# Nanobody replacements against a bacterial DUF3276 family protein

How does a binder cover a surface that is partly oily and partly polar? This site on a bacterial DUF3276 family protein mixes aliphatic and aromatic side chains with asparagines and exposed backbone. Burying the nonpolar groups is generally favorable, whereas burying the polar ones costs them their hydrogen bonds to water.

Target sequence: MNVKNLTKGLKYKGEAEGKRQTYYVFEGSGYYFVISFKKNDPNTGNFNVVESDAVEYVLKKFSGSNGITAKDVFKASSKTRYFYGDLEALNVLYVLVATNRAKVDGRYKSMALYFNIK

Starting nanobody (VHH) sequence: EVQLVESGGGLVQPGGSLRLSCAASGFTFSRYNMSWVRQAPGKGLEWVATIIYPLGLIDYVDSVKGRFTISRDNAKKSLYLQMNSLRAEDTAVYYCARSGGNIFYYDYRGQGTLVTVSS

The predicted pose of the binder on its target:
Amino acid sequence: MNVKNLTKGLKYKGEAEGKRQTYYVFEGSGYYFVISFKKNDPNTGNFNVVESDAVEYVLKKFSGSNGITAKDVFKASSKTRYFYGDLEALNVLYVLVATNRAKVDGRYKSMALYFNIK
Amino acid sequence: EVQLVESGGGLVQPGGSLRLSCAASGFTFSRYNMSWVRQAPGKGLEWVATIIYPLGLIDYVDSVKGRFTISRDNAKKSLYLQMNSLRAEDTAVYYCARSGGNIFYYDYRGQGTLVTVSS
Repeated sequence: MNVKNLTKGLKYKGEAEGKRQTYYVFEGSGYYFVISFKKNDPNTGNFNVVESDAVEYVLKKFSGSNGITAKDVFKASSKTRYFYGDLEALNVLYVLVATNRAKVDGRYKSMALYFNIK
Repeated sequence: EVQLVESGGGLVQPGGSLRLSCAASGFTFSRYNMSWVRQAPGKGLEWVATIIYPLGLIDYVDSVKGRFTISRDNAKKSLYLQMNSLRAEDTAVYYCARSGGNIFYYDYRGQGTLVTVSS
């Protein structure tokens, strides 16, 4: 299975550094795709879809906020149709980083990532 | 409960065609990635094709490119494999498989349908 074949018709938007791996973000027809592989195990990577509407929702709700986590985004959004867990919220935050709408706040020494939303 | 039921296998001559179907139930079919995998007699499991929700992004193993076509019908909760120009080496049990975000991991697989390509 070749990720380059799968993403051939998508537009590359950028990347985000996670704790253990780099996430590559592509866009097509109202969706973002957040893609990663572990360097040592290409069979444990992720190919996740994110709705553009979910990205815009998070941007609108959290614009100007600092020090937020995927858990914060999920808790604030639990009554919406966008998220069913922290991992979906994290993928939205990676899209925001890859599109220069957010940055990871490296001042936090934690297992969780903290984000500053522009 | 999640169920995947394959059908359409059979005996066919080299150069022939078959269309496999997979009926899905017990989950929101349109929100999952789907694959065909196969197991030839005495061999390990081989990935054949994958279709990625929601835009229908597709890839095939090189040995079937141009001969096989994966498709899905979300309204009918069905996955298909059109197999043309069949060869003896395509003989295998074909399985319908589901994936979440990790497209390399199948969390559910059907019981399979046997395809035999023989003269």

Every structure and binding outcome here is computed, and none is measured. Residues are numbered sequentially along each chain, with no antibody scheme. Each mutant is built on and compared with the template, meaning the best design so far.

1. Good or bad for binding: I52V together with P54V? Prediction: good. In CDR2, V52 keeps isoleucine's contacts with target L6 and F47, and V54 keeps proline's with target Y31, F33 and V49. Elsewhere, binder R31 gains a salt bridge to target E51, while binder L57 leaves target F47. Removing proline's backbone constraint may let the loop settle better, but this mutant cannot separate the two replacements. Both enter the template.

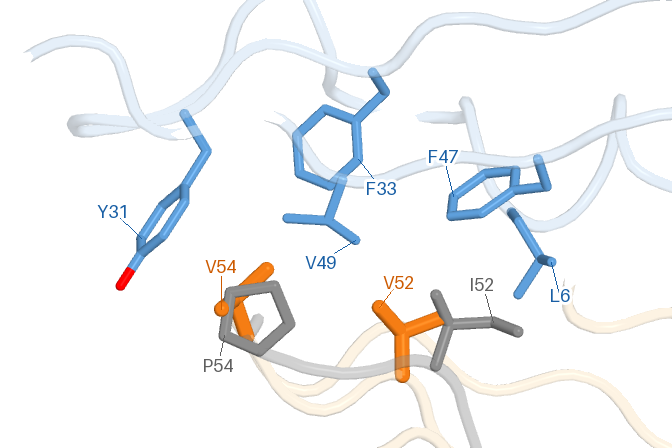
I52V and P54V beside target L6, Y31, F33, F47 and V49, with old side chains gray, new ones orange and target residues blue. Only one of the repeated predictions is pictured each time, with dashes for its possible hydrogen bonds; the text counts only contacts that most of the models share.

2. What does T50M do to the interaction with the target? Prediction: it loosens the interaction. T50 in CDR2 rests against target M1, and methionine keeps that contact while also reaching target L6. The added contact does not explain the decline, though a long, flexible side chain may be costly to fit here. The template keeps T50.

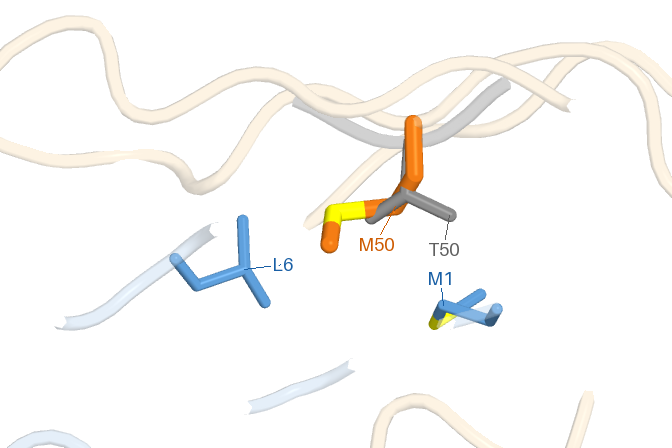
T50M with target M1 and L6.

3. Is binding increased, decreased or unchanged by D59A? Prediction: decreased. D59 in CDR2 hydrogen-bonds to target N5 and the backbone of target N2, and lies against target N5 and L6. Alanine retains only the L6 contact, and binder T50 also loses touch with target M1. A methyl group probably cannot stand in for a polar partner to this helix, so D59 stays.

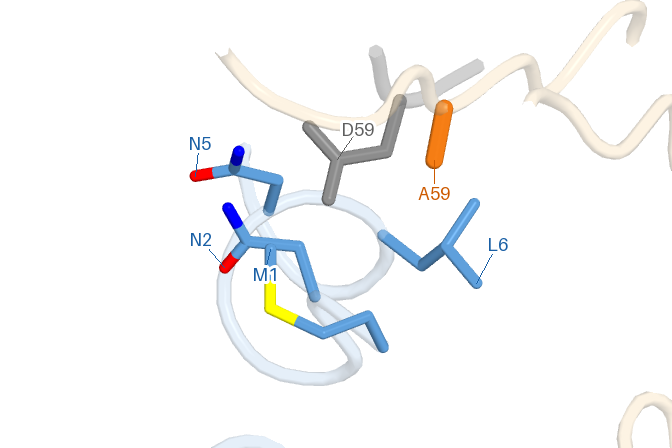
D59A with target M1, N2, N5 and L6.

4. True or false: the V54Y mutant is expected to bind less tightly than the template? Prediction: true, and by a wide margin. V54 in CDR2 nestles against target Y31, F33 and V49. With tyrosine there, the nanobody cannot be placed reliably on the target, so its new contacts are unknown. The large ring plausibly overfills a space that accepts proline or valine. V54 stays.

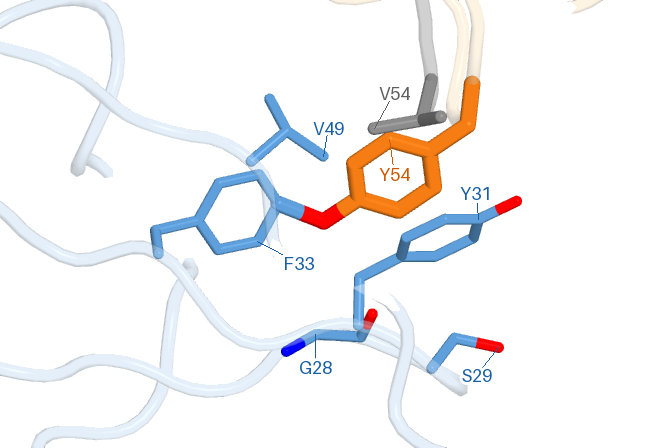
V54Y with target G28, S29, Y31, F33 and V49.

5. Is the mutant carrying V52F and N102K worth pursuing for binding? Prediction: no, it binds far worse. In the template, V52 in CDR2 touches target L6 and F47, while N102 in CDR3 hydrogen-bonds to target N46 and the backbone of target G45. The mutant yields no dependable bound structure. Phenylalanine may crowd the interface, lysine may break those bonds, or both may happen. Neither replacement is kept.

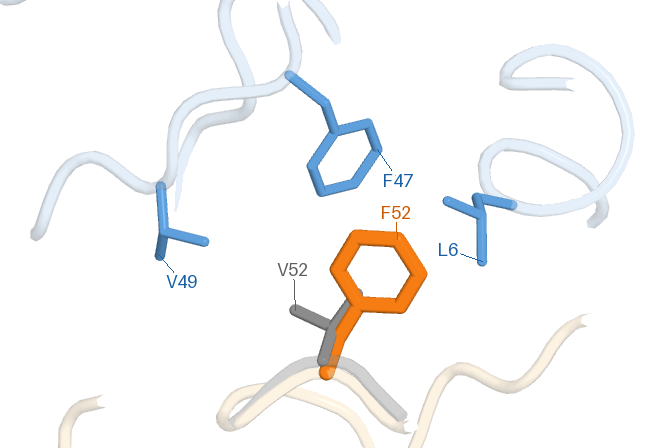
V52F with target L6, F47 and V49, the mutant laid onto the template's pose.

6. How does I58T change binding? Prediction: it boosts binding. I58 in CDR2 only grazes target L6, and threonine is similarly peripheral, brushing target N5 and L6. These contacts do not account for the gain, although a smaller, polar side chain may suit the rim of the interface. T58 joins the template.

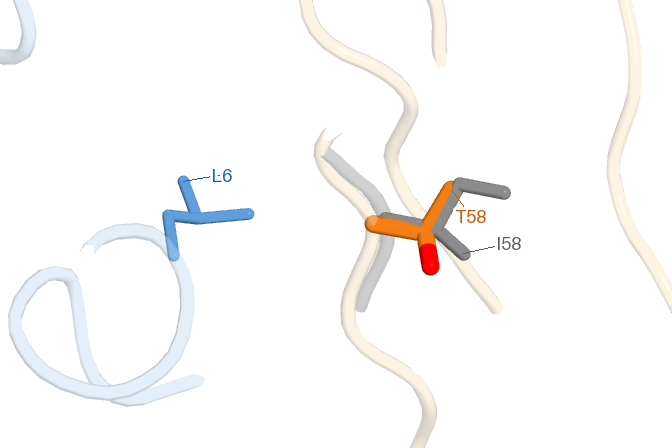
I58T near target L6.

7. Good or bad for binding: G101S? Prediction: bad. G101 in CDR3 pairs its backbone with that of F47, on a target strand. Serine gives up this hydrogen bond and makes one to target N48, while binder L55 loses contact with target S29. The new bond seems a poor exchange for the backbone pairing. The template is unchanged.

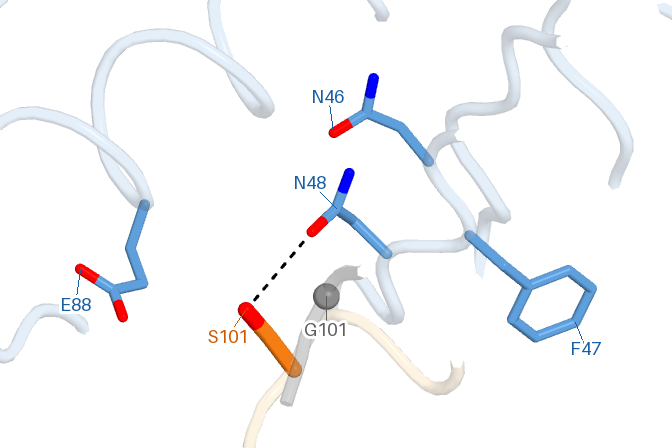
G101S with target N46, F47, N48 and E88.

8. What does L57I do to the interaction with the target? Prediction: nothing notable; the interaction holds. In the current template, L57 in CDR2 lies against target F33 and is back in touch with target F47. Isoleucine keeps F33 but trades F47 for target L6 and L10. One set of nonpolar contacts appears about as useful as the other, and L57 stays.

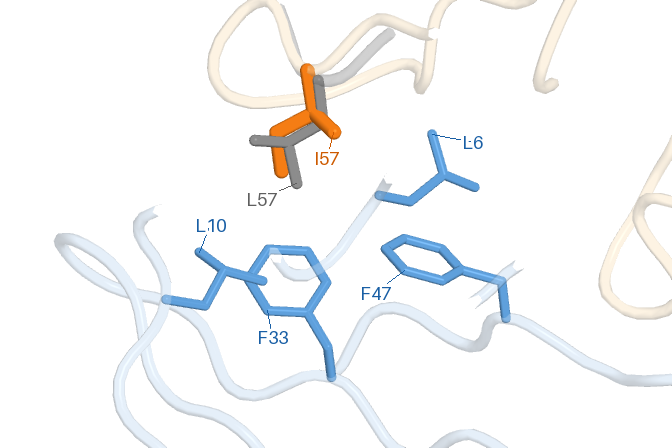
L57I among target L6, L10, F33 and F47.

9. Is binding increased, decreased or unchanged by L55V with G101Y? Prediction: greatly decreased. L55 in CDR2 spans target G28, S29, Y31 and F33, and G101 in CDR3 supplies the backbone bond to target F47. No trustworthy arrangement emerges for the mutant. Valine may be too short for its patch, or tyrosine too bulky for the backbone pairing, but the blame cannot be assigned. Both are set aside.

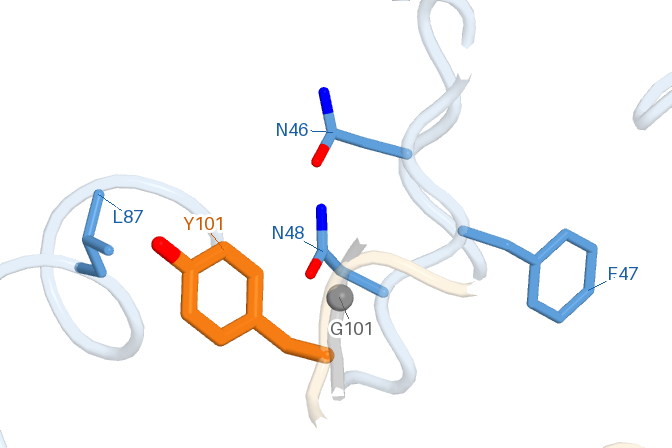
G101Y with target N46, F47, N48 and L87, the mutant superimposed on the template's pose.

10. True or false: the N33H mutant is expected to bind less tightly than the template? Prediction: false; it binds more tightly. N33 in CDR1 scarcely reaches target F47, whereas histidine hydrogen-bonds to that residue's backbone. Binder R31 also comes to lie against target Y84 and hydrogen-bonds to it. The imidazole's longer reach probably satisfies a backbone group that asparagine misses. H33 enters the template.

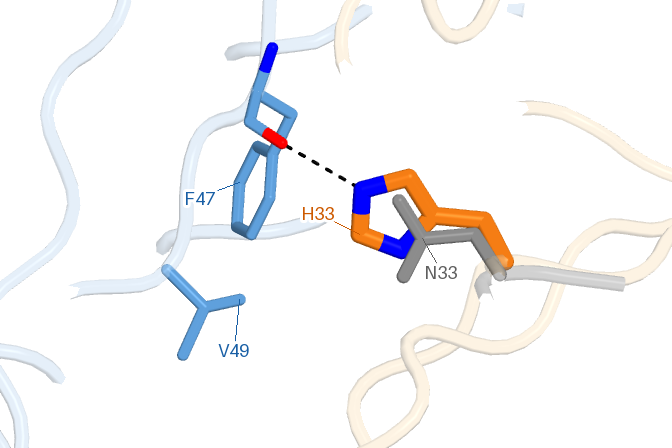
N33H with target F47 and V49.

11. Is the L55Y mutant worth pursuing for binding? Prediction: no, it binds worse. Tyrosine at this CDR2 position keeps target G28, S29 and F33, adds target L10 and hydrogen-bonds to the S29 backbone, but it loses leucine's contact with target Y31. Binder H33 also settles against target F47. Leucine's fit beside Y31 may be worth more than all these additions. L55 stays.

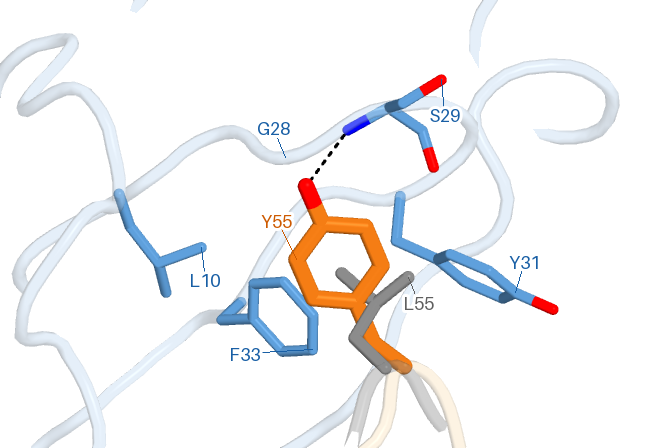
L55Y with target L10, G28, S29, Y31 and F33.

12. How does V52I change binding? Prediction: it leaves binding about as is. Both branched side chains meet target L6 and F47, so the extra carbon at this CDR2 position seems to matter little. Since this undoes half of mutant 1, it points to P54V as the likelier source of that gain, although the template has since changed. V52 stays.

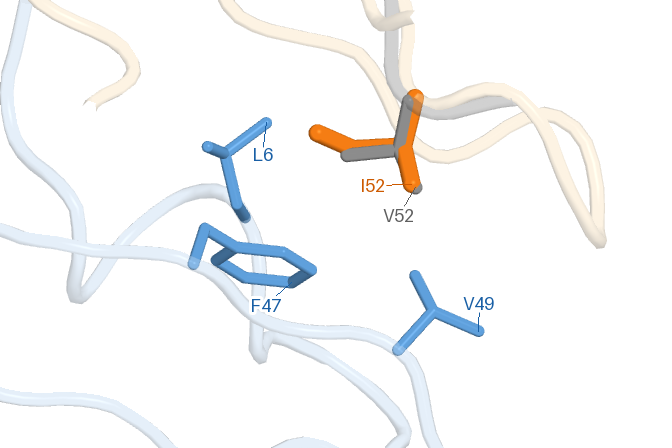
V52I with target L6, F47 and V49.

13. Good or bad for binding: V54Y together with F104G? Prediction: very bad. F104 in CDR3 covers target M1, V3 and the stretch from P42 to G45, which glycine has no side chain to do. The mutant's placement is too uncertain to give contacts. Because V54Y alone is already very damaging, the result says little about F104G itself. Neither is carried forward.

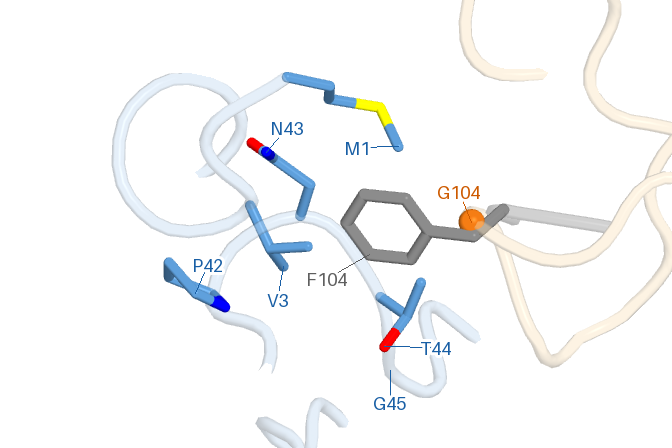
F104G with target M1, V3 and P42 through G45.

14. What do T58W and D59V together do to the interaction with the target? Prediction: they loosen it greatly. In CDR2, W58 stays at the margin, just skimming target L6. V59 touches target M1 and L6 but forfeits aspartate's hydrogen bonds to target N2 and N5, and binder L57 slips off target F47. The lost polar bonds echo D59A, though tryptophan may add a penalty of its own. The template keeps T58 and D59.

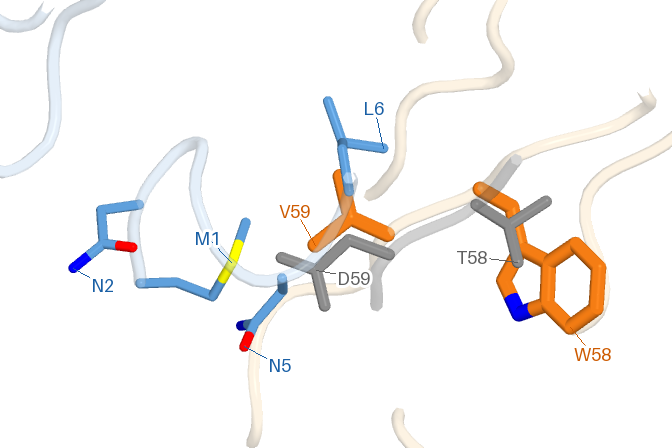
T58W and D59V with target M1, N2, N5 and L6.

15. Is binding increased, decreased or unchanged by D59E? Prediction: essentially unchanged. Glutamate preserves this CDR2 position's hydrogen bond to target N5 and its contacts with target N5 and L6, while dropping the bond to the target's N2 backbone. Set beside the alanine and valine mutants, this suggests that N5 is the more important polar partner. D59 stays.

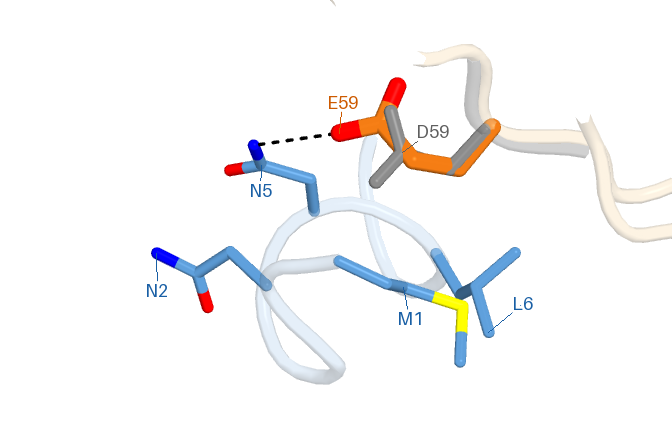
D59E with target M1, N2, N5 and L6.

16. True or false: the mutant carrying H33S and F104Y is expected to bind less tightly than the template? Prediction: true, much less tightly. S33 in CDR1 loses histidine's bond to target F47 and finds no lasting contact. Y104 in CDR3 keeps most of phenylalanine's contacts and bonds to the backbone of target M1 and V3, while binder N102 gains a bond to the target's G45 backbone. However, binder G101 no longer pairs with F47, and binder L55 and L57 leave target S29 and F47, respectively. Losing hold of the F47 backbone may outweigh the gains, though neither replacement is tested alone. Both are dropped.

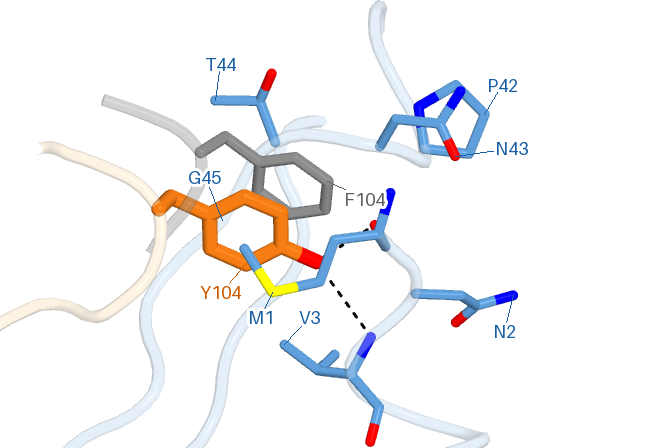
F104Y with target M1 through V3 and P42 through G45.

17. Is the mutant carrying G101N and F104T worth pursuing for binding? Prediction: yes, it binds better. In CDR3, N101 touches and hydrogen-bonds to target N48 and, unlike serine, also preserves the backbone pairing with target F47. T104 covers less than phenylalanine, touching target M1 and T44, but hydrogen-bonds to the target's G45 backbone. Binder D59 loses its bond to target N2. A better polar match along the strand may explain the gain, which cannot be credited to either replacement alone. Both enter the template.

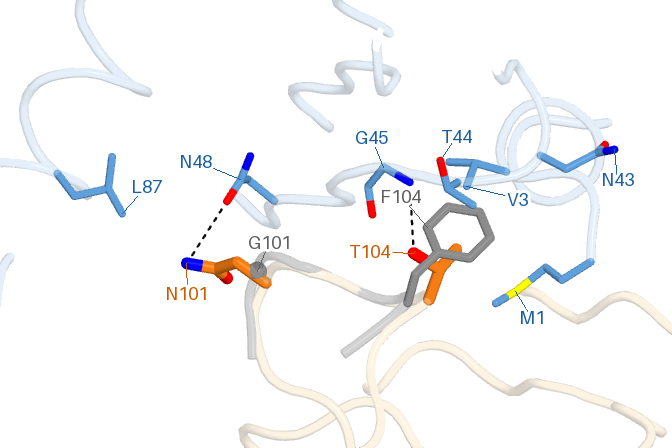
G101N and F104T with target M1, V3, N43, T44, G45, N48 and L87.

Mutant 17 is the best design overall, carrying N33H, I52V, P54V, I58T, G101N and F104T. It is predicted to bind far better than the starting nanobody, and its interface is modelled with confidence.

Final sequence: EVQLVESGGGLVQPGGSLRLSCAASGFTFSRYHMSWVRQAPGKGLEWVATIVYVLGLTDYVDSVKGRFTISRDNAKKSLYLQMNSLRAEDTAVYYCARSGNNITYYDYRGQGTLVTVSS

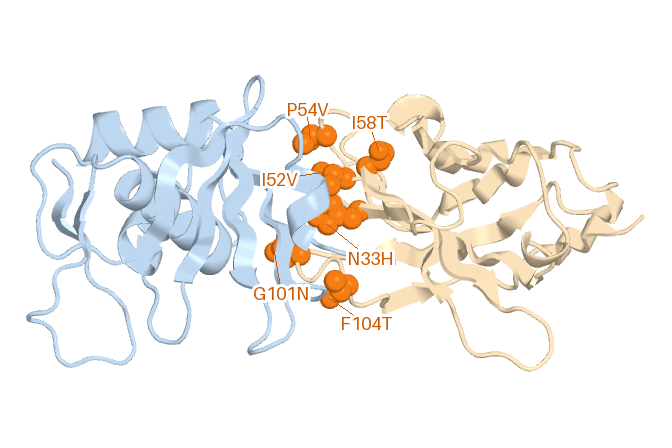
The whole final complex, with the target pale blue, the binder pale orange and the side chains that differ from the start as orange spheres.

What does this target want from a binder? The predictions favor moderately sized aliphatic side chains in CDR2 over the patch formed by target L6, L10, Y31, F33, F47 and V49. That means valine or isoleucine at binder position 52, valine at 54, leucine at 55, and leucine or isoleucine at 57. Nearby, binder W47, T50 and I103 meet target M1.

Around that patch, the predictions favor well-placed polar groups: histidine at binder position 33 for the target's F47 backbone, aspartate or glutamate at 59 for target N5, and threonine at the peripheral position 58. In CDR3, they favor N101 and T104 as a pair, with the loop hydrogen-bonded along the target strand from G45 to N48.

They disfavor tyrosine at binder positions 54 and 55, methionine at 50, a nonpolar side chain at 59, and replacements that disturb the backbone pairing with target F47. Extra contacts do not reliably improve predicted binding when they come at the expense of this fit.